# Editing a nanobody against a KfrA DNA-binding domain protein

The target is a KfrA N-terminal DNA-binding domain-containing protein from Myxococcota: MNQDPVTLVAALRNVIEDTGRDFSSMPFFVRPMVRGGFAKRTGQSLEDWQRLASALLSEVKPDTGPAPVRERHPRLREQLEQLAENYRTAPERASKGMGALAGTLQRVQENSRRREEAVRALISWLG

The starting nanobody, numbered sequentially along its chain, is: DVQLQESGGGSVQAGGSLTLSCTASGLVSRINLMGWYRQAPGKERELIATISNKLFAIYKDSVQGRFIITRDNTGDNTKSTVTLQMNRLKPEDTAVYYCNTWIKATNKQTWGQGTRVTVSS

Modelled complex:
Amino acid sequence: MNQDPVTLVAALRNVIEDTGRDFSSMPFFVRPMVRGGFAKRTGQSLEDWQRLASALLSEVKPDTGPAPVRERHPRLREQLEQLAENYRTAPERASKGMGALAGTLQRVQENSRRREEAVRALISWLG
Amino acid sequence: DVQLQESGGGSVQAGGSLTLSCTASGLVSRINLMGWYRQAPGKERELIATISNKLFAIYKDSVQGRFIITRDNTGDNTKSTVTLQMNRLKPEDTAVYYCNTWIKATNKQTWGQGTRVTVSS
């Protein structure tokens, strides 16, 4: 696994931005429900995740070790675990809709797997 | 225009199940989302489940895993039906449930009259 923290944090930011795009593609009256669910499952709002990812990206350099990051962000590992779990369980939530198209479910599964993997790579680096 | 006819509902004891049904007629081929809101006494109406014309469903977390929304996109283009199977009901699910449809092209929502669901302890 590449241990470059800049690449790992950039991947986290991209995952959060992708999630934001998914929510923004929904009608305005659906957005509170999906944003609320995301916040409940991950422990903080999408906007808070965006701020955290931006802060991390401004703080890390290619040679930054994980210990300073853990000290500055003492809840980060717990937060990332909740985020990874949110993506791991997303296909189960989609499949319980009874009638989801096979192609749509496959796309949700692939995107969720990709997002979970990016988050877990950062967790592994953080230690 | 879209016209909605709701059915189902009633009273059950906690742990029980109910199925709500909502049939849309009129401009049904243009409906992008169908779903349910609910309003408990003294609370604001909240969206609890919605399903797209591509049959992708989204649930409020408090009902995820207990409620199942399905939508029938088969048959002719004069009717479309959405159902909500509600399992493992809790007293907190007591509310009036409203069927809702949304047409993206006109940004128009249409509402059912509401169906009372009572869950006793």
């Amino acid at each position: 696994m590449n241990q470059d923290p800049v690449t790992l944090v950039a991947a986290l930011r991209n995952v959060i931005e992708d999630t934001g795009r998914d929510f923004s593609s929904m009608p305005f009256f659906v957005r509170p429900m999906v944003r609320g669910g995301f916040a409940k499952r991950t422990g903080q709002s999408l906007e808070d995740w965006q701020r955290l990812a931006s802060a991390l990206l401004s703080e890390v350099k290619p040679d930054t070790g994980p210990a300073p990051v853990r000290e500055r962000h003492p809840r980060l590992r717990e937060q990332l675990e909740q985020l990874a779990e949110n993506y791991r369980t997303a296909p189960e939530r989609a499949s319980k809709g009874m009638g989801a198209l096979a192609g749509t479910l496959q796309r949700v599964q692939e995107n969720s797997r990709r997002r979970e993997e990016a988050v877990r790579a950062l967790i592994s680096w953080l230690g | 225009d879209v016209q909605l006819q709701e059915s189902g509902g009633g009273s059950v004891q906690a742990g029980g199940s109910l199925t709500l049904s909502c049939t849309a007629s009129g401009l049904v081929s243009r409906i992008n989302l169908m779903g349910w809101y609910r309003q408990a006494p003294g609370k604001e109406r909240e969206l609890i489940a919605t399903i797209s014309n591509k049959l992708f469903a989204i649930y409020k977390d408090s009902v995820q895993g207990r409620f199942i929304i399905t939508r029938d996109n088969t048959g002719d283009n004069t009717k479309s039906t959405v159902t909500l199977q509600m399992n493992r009901l809790k007293p907190e699910d007591t509310a009036v449930y409203y069927c809702n449809t949304w047409i993206k092209a006109t940004n128009k929502q249409t509402w059912g009259q509401g169906t009372r669901v009572t869950v006793s302890s």

All structures and outcomes here are computed rather than measured, so every statement about binding is a prediction from a modeled interface.

## The CDR2 and CDR3 loops

What does L55Y+F56L+W102R do to the starting design?

Result: Predicted binding is reduced, and the start remains the working design. There, the binder's Leu55 rests on target Gly99, Phe56 on target Thr104 and Val108, and Trp102 on target Pro27 and Phe29. The mutant has no reliable pose. Giving up those aromatic rings, one for a charge, may be the cost.

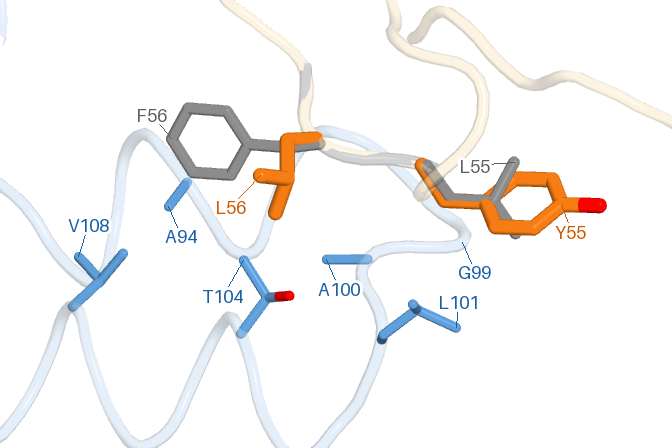
L55Y+F56L, laid onto the earlier pose near target Gly99, Thr104 and Val108, with old side chains gray, new ones orange and target residues blue. Throughout, dashed lines are the polar contacts of just the one model drawn; only those that persist from model to model count as bonds in the text.

How does F56S+Q109E compare?

Result: It scores below the working design. The binder's Phe56 shrinks to a polar serine, and its Gln109, which lies against target Phe29, becomes an acid. Neither is a natural partner for nonpolar surface, though the model finds no convincing placement to examine.

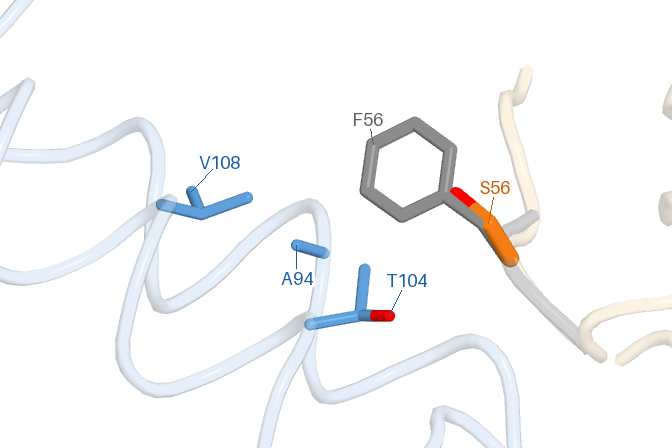
F56S, laid onto the earlier pose beside target Ala94, Thr104 and Val108.

What happens with I58L alone, in CDR2?

Result: The mutant is more likely to bind, by the model, and becomes the working design. The binder's Ile58 touches target Met26, Met33 and Val34, whereas Leu58 keeps only Met26. Moving the side chain's branch point may ease the fit, but the contacts do not explain the gain.

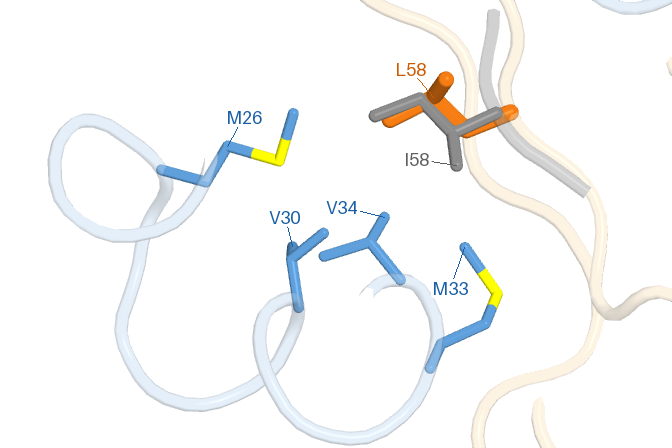
I58L with target Met26, Val30, Met33 and Val34.

What comes of K54I+W102T?

Result: It scores far below the working design, with no dependable pose. The binder's Lys54 had leaned on target Leu101, and its Trp102 on target Pro27 and Phe29. Threonine is probably too small to replace the tryptophan ring, although the edits cannot be judged separately.

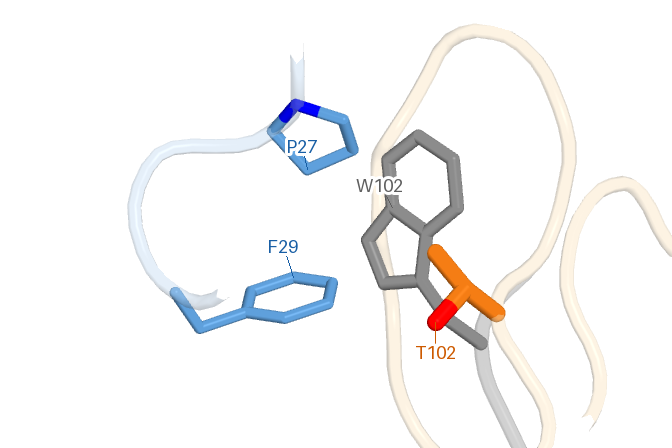
W102T beside target Pro27 and Phe29.

How does CDR2 respond to F56Y+A57T+Y59S?

Result: The set is predicted to be harmful. The binder's Tyr56 keeps the phenylalanine's contact with target Ala94 but trades Thr104 and Val108 for Met98. Thr57 reaches further than alanine, meeting target Met98 and hydrogen-bonding to the Lys96 backbone. Ser59 only grazes target Met33, while Leu58 gains target Met33 and Val34. These additions evidently do not make a better interface.

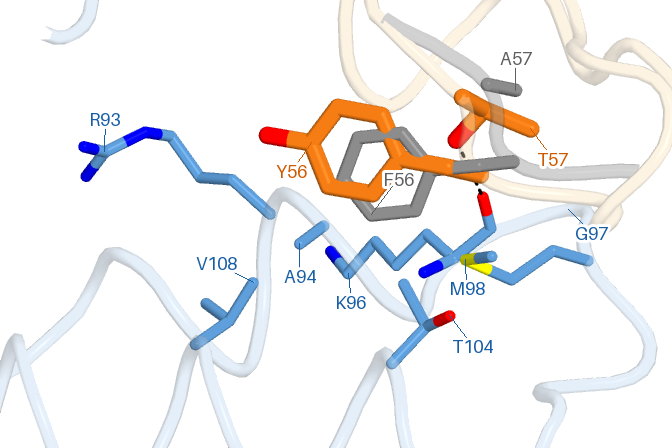
F56Y+A57T among target Ala94, Lys96, Met98, Thr104 and Val108.

What is the effect of K54F+L55F+W102N?

Result: Predicted binding is greatly reduced, and the model cannot settle on a pose. Phenylalanines replace the binder's Lys54, against target Leu101, and Leu55, which brushes target Met98 to Ala100. Trp102 again becomes small and polar, so its lost cover of target Pro27 and Phe29 is a recurring suspect.

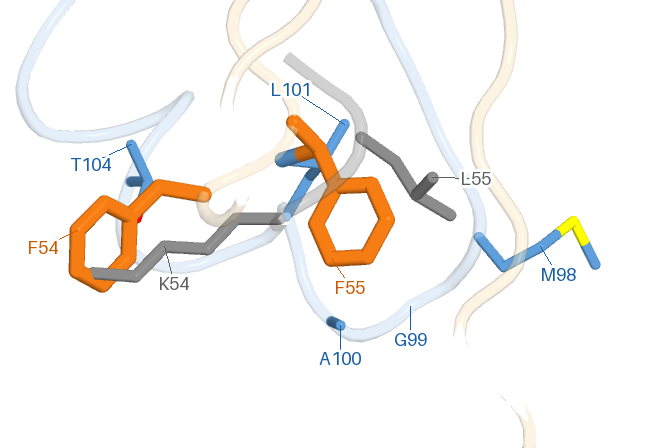
K54F+L55F near target Met98, Gly99, Ala100 and Leu101.

Where does L55H+L58H land?

Result: It scores below the working design, which still carries only I58L. Polar rings replace the binder's leucines beside target Gly99 and Met26. Histidine may be a poor match for methionine's greasy side chain, but no trustworthy pose is available to show it.

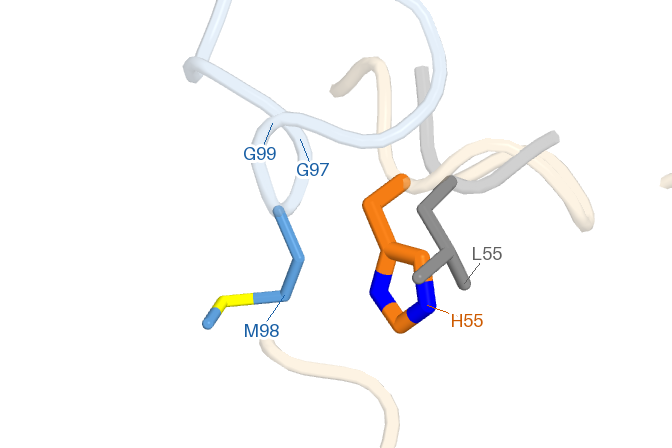
L55H beside target Gly97, Met98 and Gly99.

## CDR1 and the target's Pro27 and Phe29

What does R30S+L33Y change?

Result: Predicted binding is improved, and both edits join the working design. The binder's Leu33 touches target Phe29, while Tyr33 spans Pro27 as well. Framework Leu47 also gains target Phe29, though Gln109 loses it and Leu58 leaves target Met26. Binder position 30 has no lasting contact either way. Aromatic rings pair well with proline and phenylalanine, so tyrosine is the likelier contributor, but it is not tested alone.

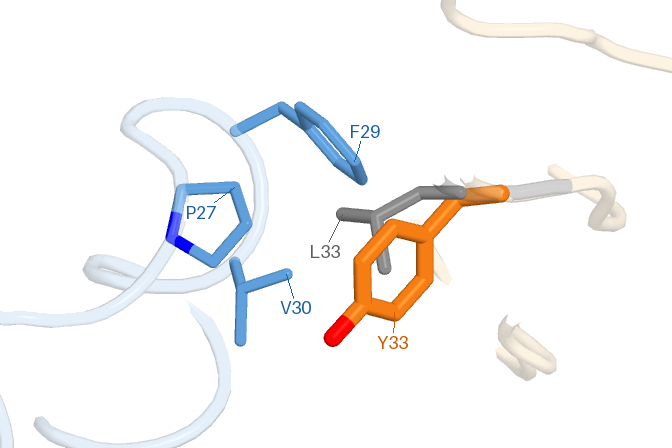
L33Y with target Pro27, Phe29 and Val30.

How does Y33M+K54I+L55E fare?

Result: This mutant is less likely to bind, by the model. The binder's Met33 still touches target Pro27 and Phe29, and Ile54 gains target Leu101. Glu55 only skims target Gly97 to Ala100, where leucine sat against Gly99. A flexible chain in place of a ring, or a charge without a partner, could account for the decline.

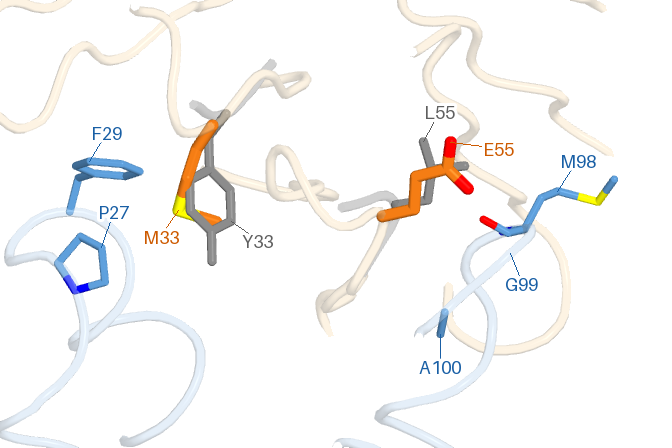
Y33M+L55E near target Pro27, Phe29 and Met98 to Ala100.

And Y33W+A57P+Y59F?

Result: It scores below the working design. The binder's Trp33 keeps target Pro27 but loses Phe29, suggesting that a larger ring need not fit better. Pro57 gains target Met98, and Phe59 shifts from target Lys96 to Gly97. Phe56 picks up target Val108, and Leu58 target Met26 and Val34, without making up the difference.

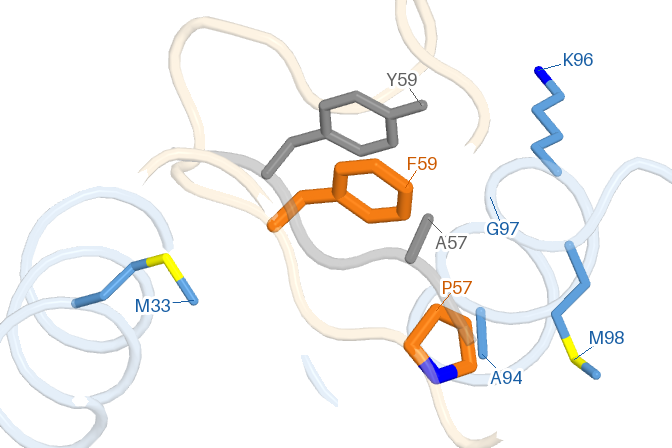
A57P+Y59F beside target Met33, Lys96, Gly97 and Met98.

## CDR2 and the target's loop around Ser95

What follows from F56Y+A57P+Q109L?

Result: The combination is predicted to be helpful and is carried forward. All three binder positions go from glancing contact to firm packing: Tyr56 on target Ala94, Met98, Thr104 and Val108, Pro57 on Gly97 and Met98, and Leu109 on Phe29. The binder's Leu55 adds a backbone hydrogen bond to target Gly99, while Thr50 reaches target Val30 and Leu58 target Met26. F56Y and A57P each appeared in a lower-scoring mutant, so their value may depend on their company.

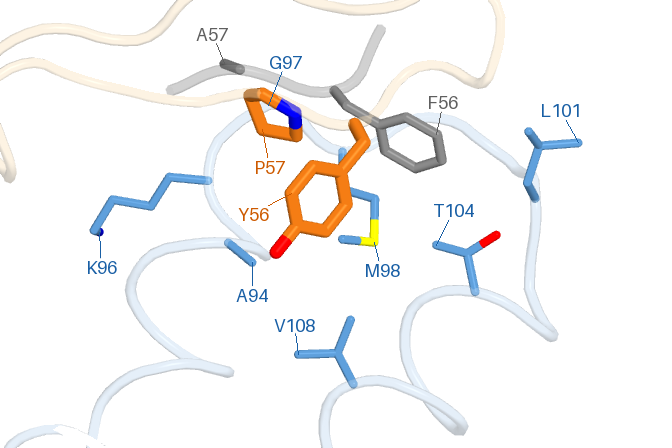
F56Y+A57P among target Ala94, Gly97, Met98, Thr104 and Val108.

What does the model make of Y33L+P57M?

Result: The mutant is much less likely to bind. The binder's Leu33 and Met57 keep their predecessors' partners, target Pro27 and Phe29 for one and Gly97 and Met98 for the other. However, the backbone bond to target Gly99 disappears, and Thr50 leaves target Val30. Tyr56 swaps target Ala94 for Leu101 and a hydrogen bond to Thr104. Losing proline's rigidity may reshape CDR2, and leucine offers less flat surface than tyrosine.

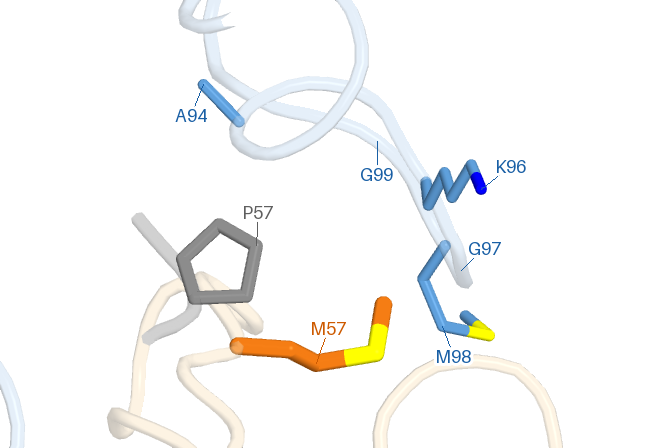
P57M beside target Lys96, Gly97, Met98 and Gly99.

How does L55G+P57D+N100Q compare?

Result: It scores above the working design and replaces it. The binder's Asp57 exchanges proline's packing for hydrogen bonds with target Ser95, one involving backbone. Gly55 gives up the bond to target Gly99, Tyr56 leaves target Ala94 and Val108, and Thr50 leaves target Val30. In CDR3, the longer Gln100 settles on target Phe29, while Trp102, Asn107 and Leu109 all gain target Phe28. Polar anchoring and broader aromatic contact plausibly outweigh the losses.

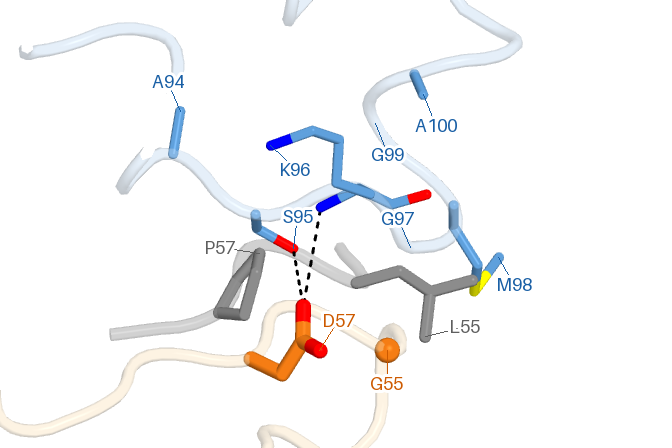
L55G+P57D along target Ala94 to Ala100, including Ser95.

What happens with Y56H+D57N+N107Y?

Result: Predicted binding is sharply reduced, with no credible pose. The edits alter the binder's Tyr56 and Asp57, both holding target Ser95, and add bulk at Asn107, against target Phe28. Either site could be responsible.

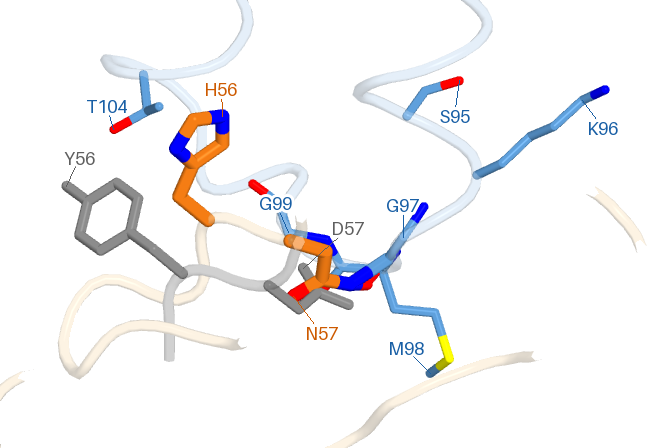
Y56H+D57N near target Ser95, Lys96, Gly97 and Met98.

What is the outcome of Y33R+G55Y+Y59F?

Result: It scores far below the working design and docks differently. The binder's position 33 abandons target Pro27 and Phe29; as arginine it forms a salt bridge with target Asp4 and hydrogen bonds to Gln3 and Thr7. Phe59 meets target Ala11 and Asn14, and Tyr55 finds no stable partner. A charge probably suits the original nonpolar patch poorly.

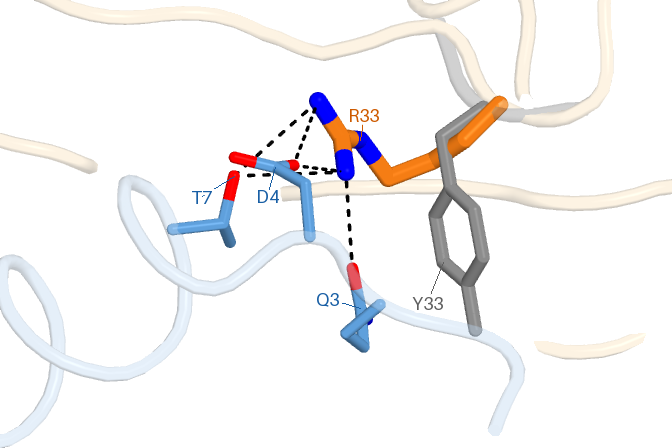
Y33R with target Gln3, Asp4 and Thr7, the earlier binder laid onto the mutant's pose.

## CDR3 and CDR2 on their target patches

What does Q100N+W102Y do in CDR3?

Result: The pair is predicted to be harmful. The binder's Tyr102 preserves tryptophan's contacts with target Pro27, Phe28 and Phe29, but the shorter Asn100 no longer holds Phe29. Added packing of binder Asp57 on target Ser95 and Gln64 on target Arg93 does not compensate. Shorter reach, a smaller ring or both may be responsible.

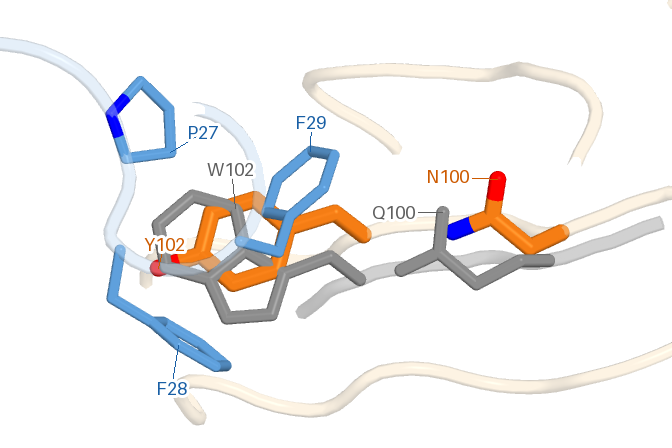
Q100N+W102Y against target Pro27, Phe28 and Phe29.

What about D57N on its own?

Result: By the model, this mutant is less likely to bind. The binder's Asn57 loses the hydrogen bonds to target Ser95, instead lying against target Gly97 and bonding to it backbone to backbone. The edit is isolated and barely changes size, so aspartate's stronger hydrogen-bond acceptance is a reasonable explanation.

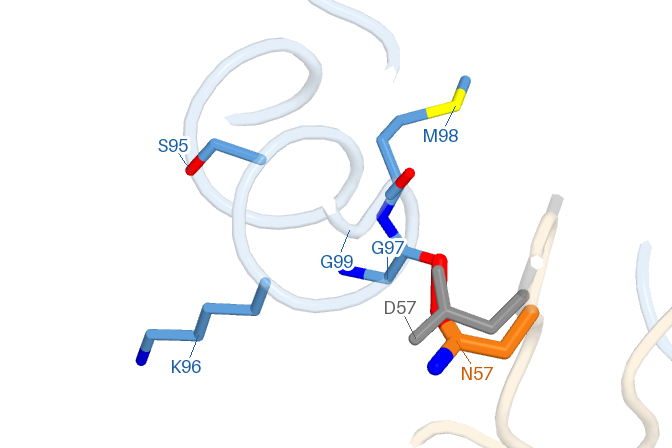
D57N beside target Ser95, Lys96 and Gly97.

How does Y56E+L58G+W102L turn out?

Result: Predicted binding is heavily reduced, and no pose is reliable. The binder loses Tyr56's ring against target Ser95, Leu58's light contact near target Met26, and Trp102's ring over target Pro27 to Phe29. Leucine keeps position 102 hydrophobic, but in this combination that is not enough.

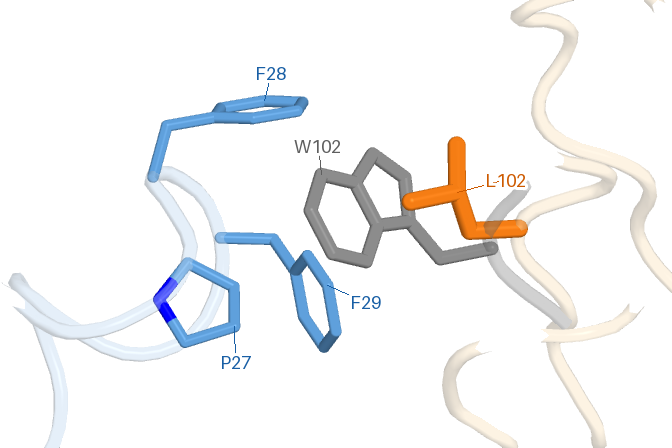
W102L, laid onto the earlier pose beside target Pro27, Phe28 and Phe29.

## The whole interface

The best design is the working design produced by L55G+P57D+N100Q. Relative to the start it carries R30S+L33Y+L55G+F56Y+A57D+I58L+N100Q+Q109L. It scores far above the start, and the model is confident in its interface.

Its sequence is: DVQLQESGGGSVQAGGSLTLSCTASGLVSSINYMGWYRQAPGKERELIATISNKGYDLYKDSVQGRFIITRDNTGDNTKSTVTLQMNRLKPEDTAVYYCQTWIKATNKLTWGQGTRVTVSS

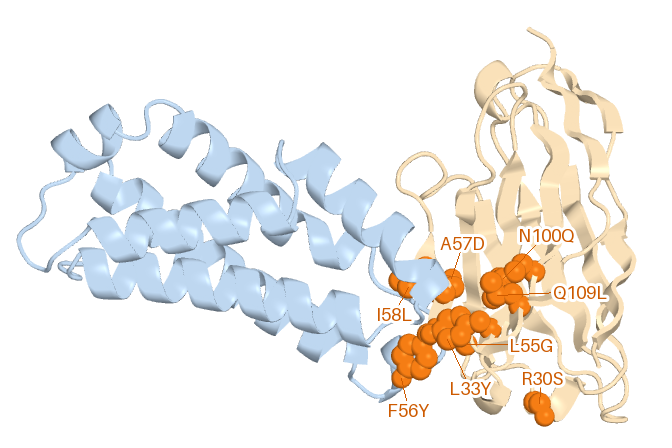
The final complex, with the target pale blue, the binder pale orange and side chains that differ from the start as orange spheres.

What does this target want from a binder?

The predictions favor broad cover of target Pro27, Phe28 and Phe29. The binder supplies it with aromatic Tyr33 and Trp102, hydrophobic Leu47 and Leu109, the long Gln100 and Asn107 alongside. In the framework, Leu47 and Lys60 rest on target Met33, and Asp61 forms a salt bridge with target Arg41, though these positions are never varied.

At target Ser95, the predictions favor an aromatic binder residue at 56 and aspartate at 57, with glycine at 55 and leucine at 58 beside them. Only leucine over isoleucine at 58 and aspartate over asparagine at 57 rest on single edits; the other preferences are inferred from combinations.

The model disfavors mutants that remove the aromatic ring at binder position 102, replace Tyr33 or Tyr59, put a ring at 55, or give 56 anything but phenylalanine or tyrosine. Charges facing target Pro27 and Phe29 also appear only in lower-scoring mutants, and adding contacts does not by itself improve predicted binding.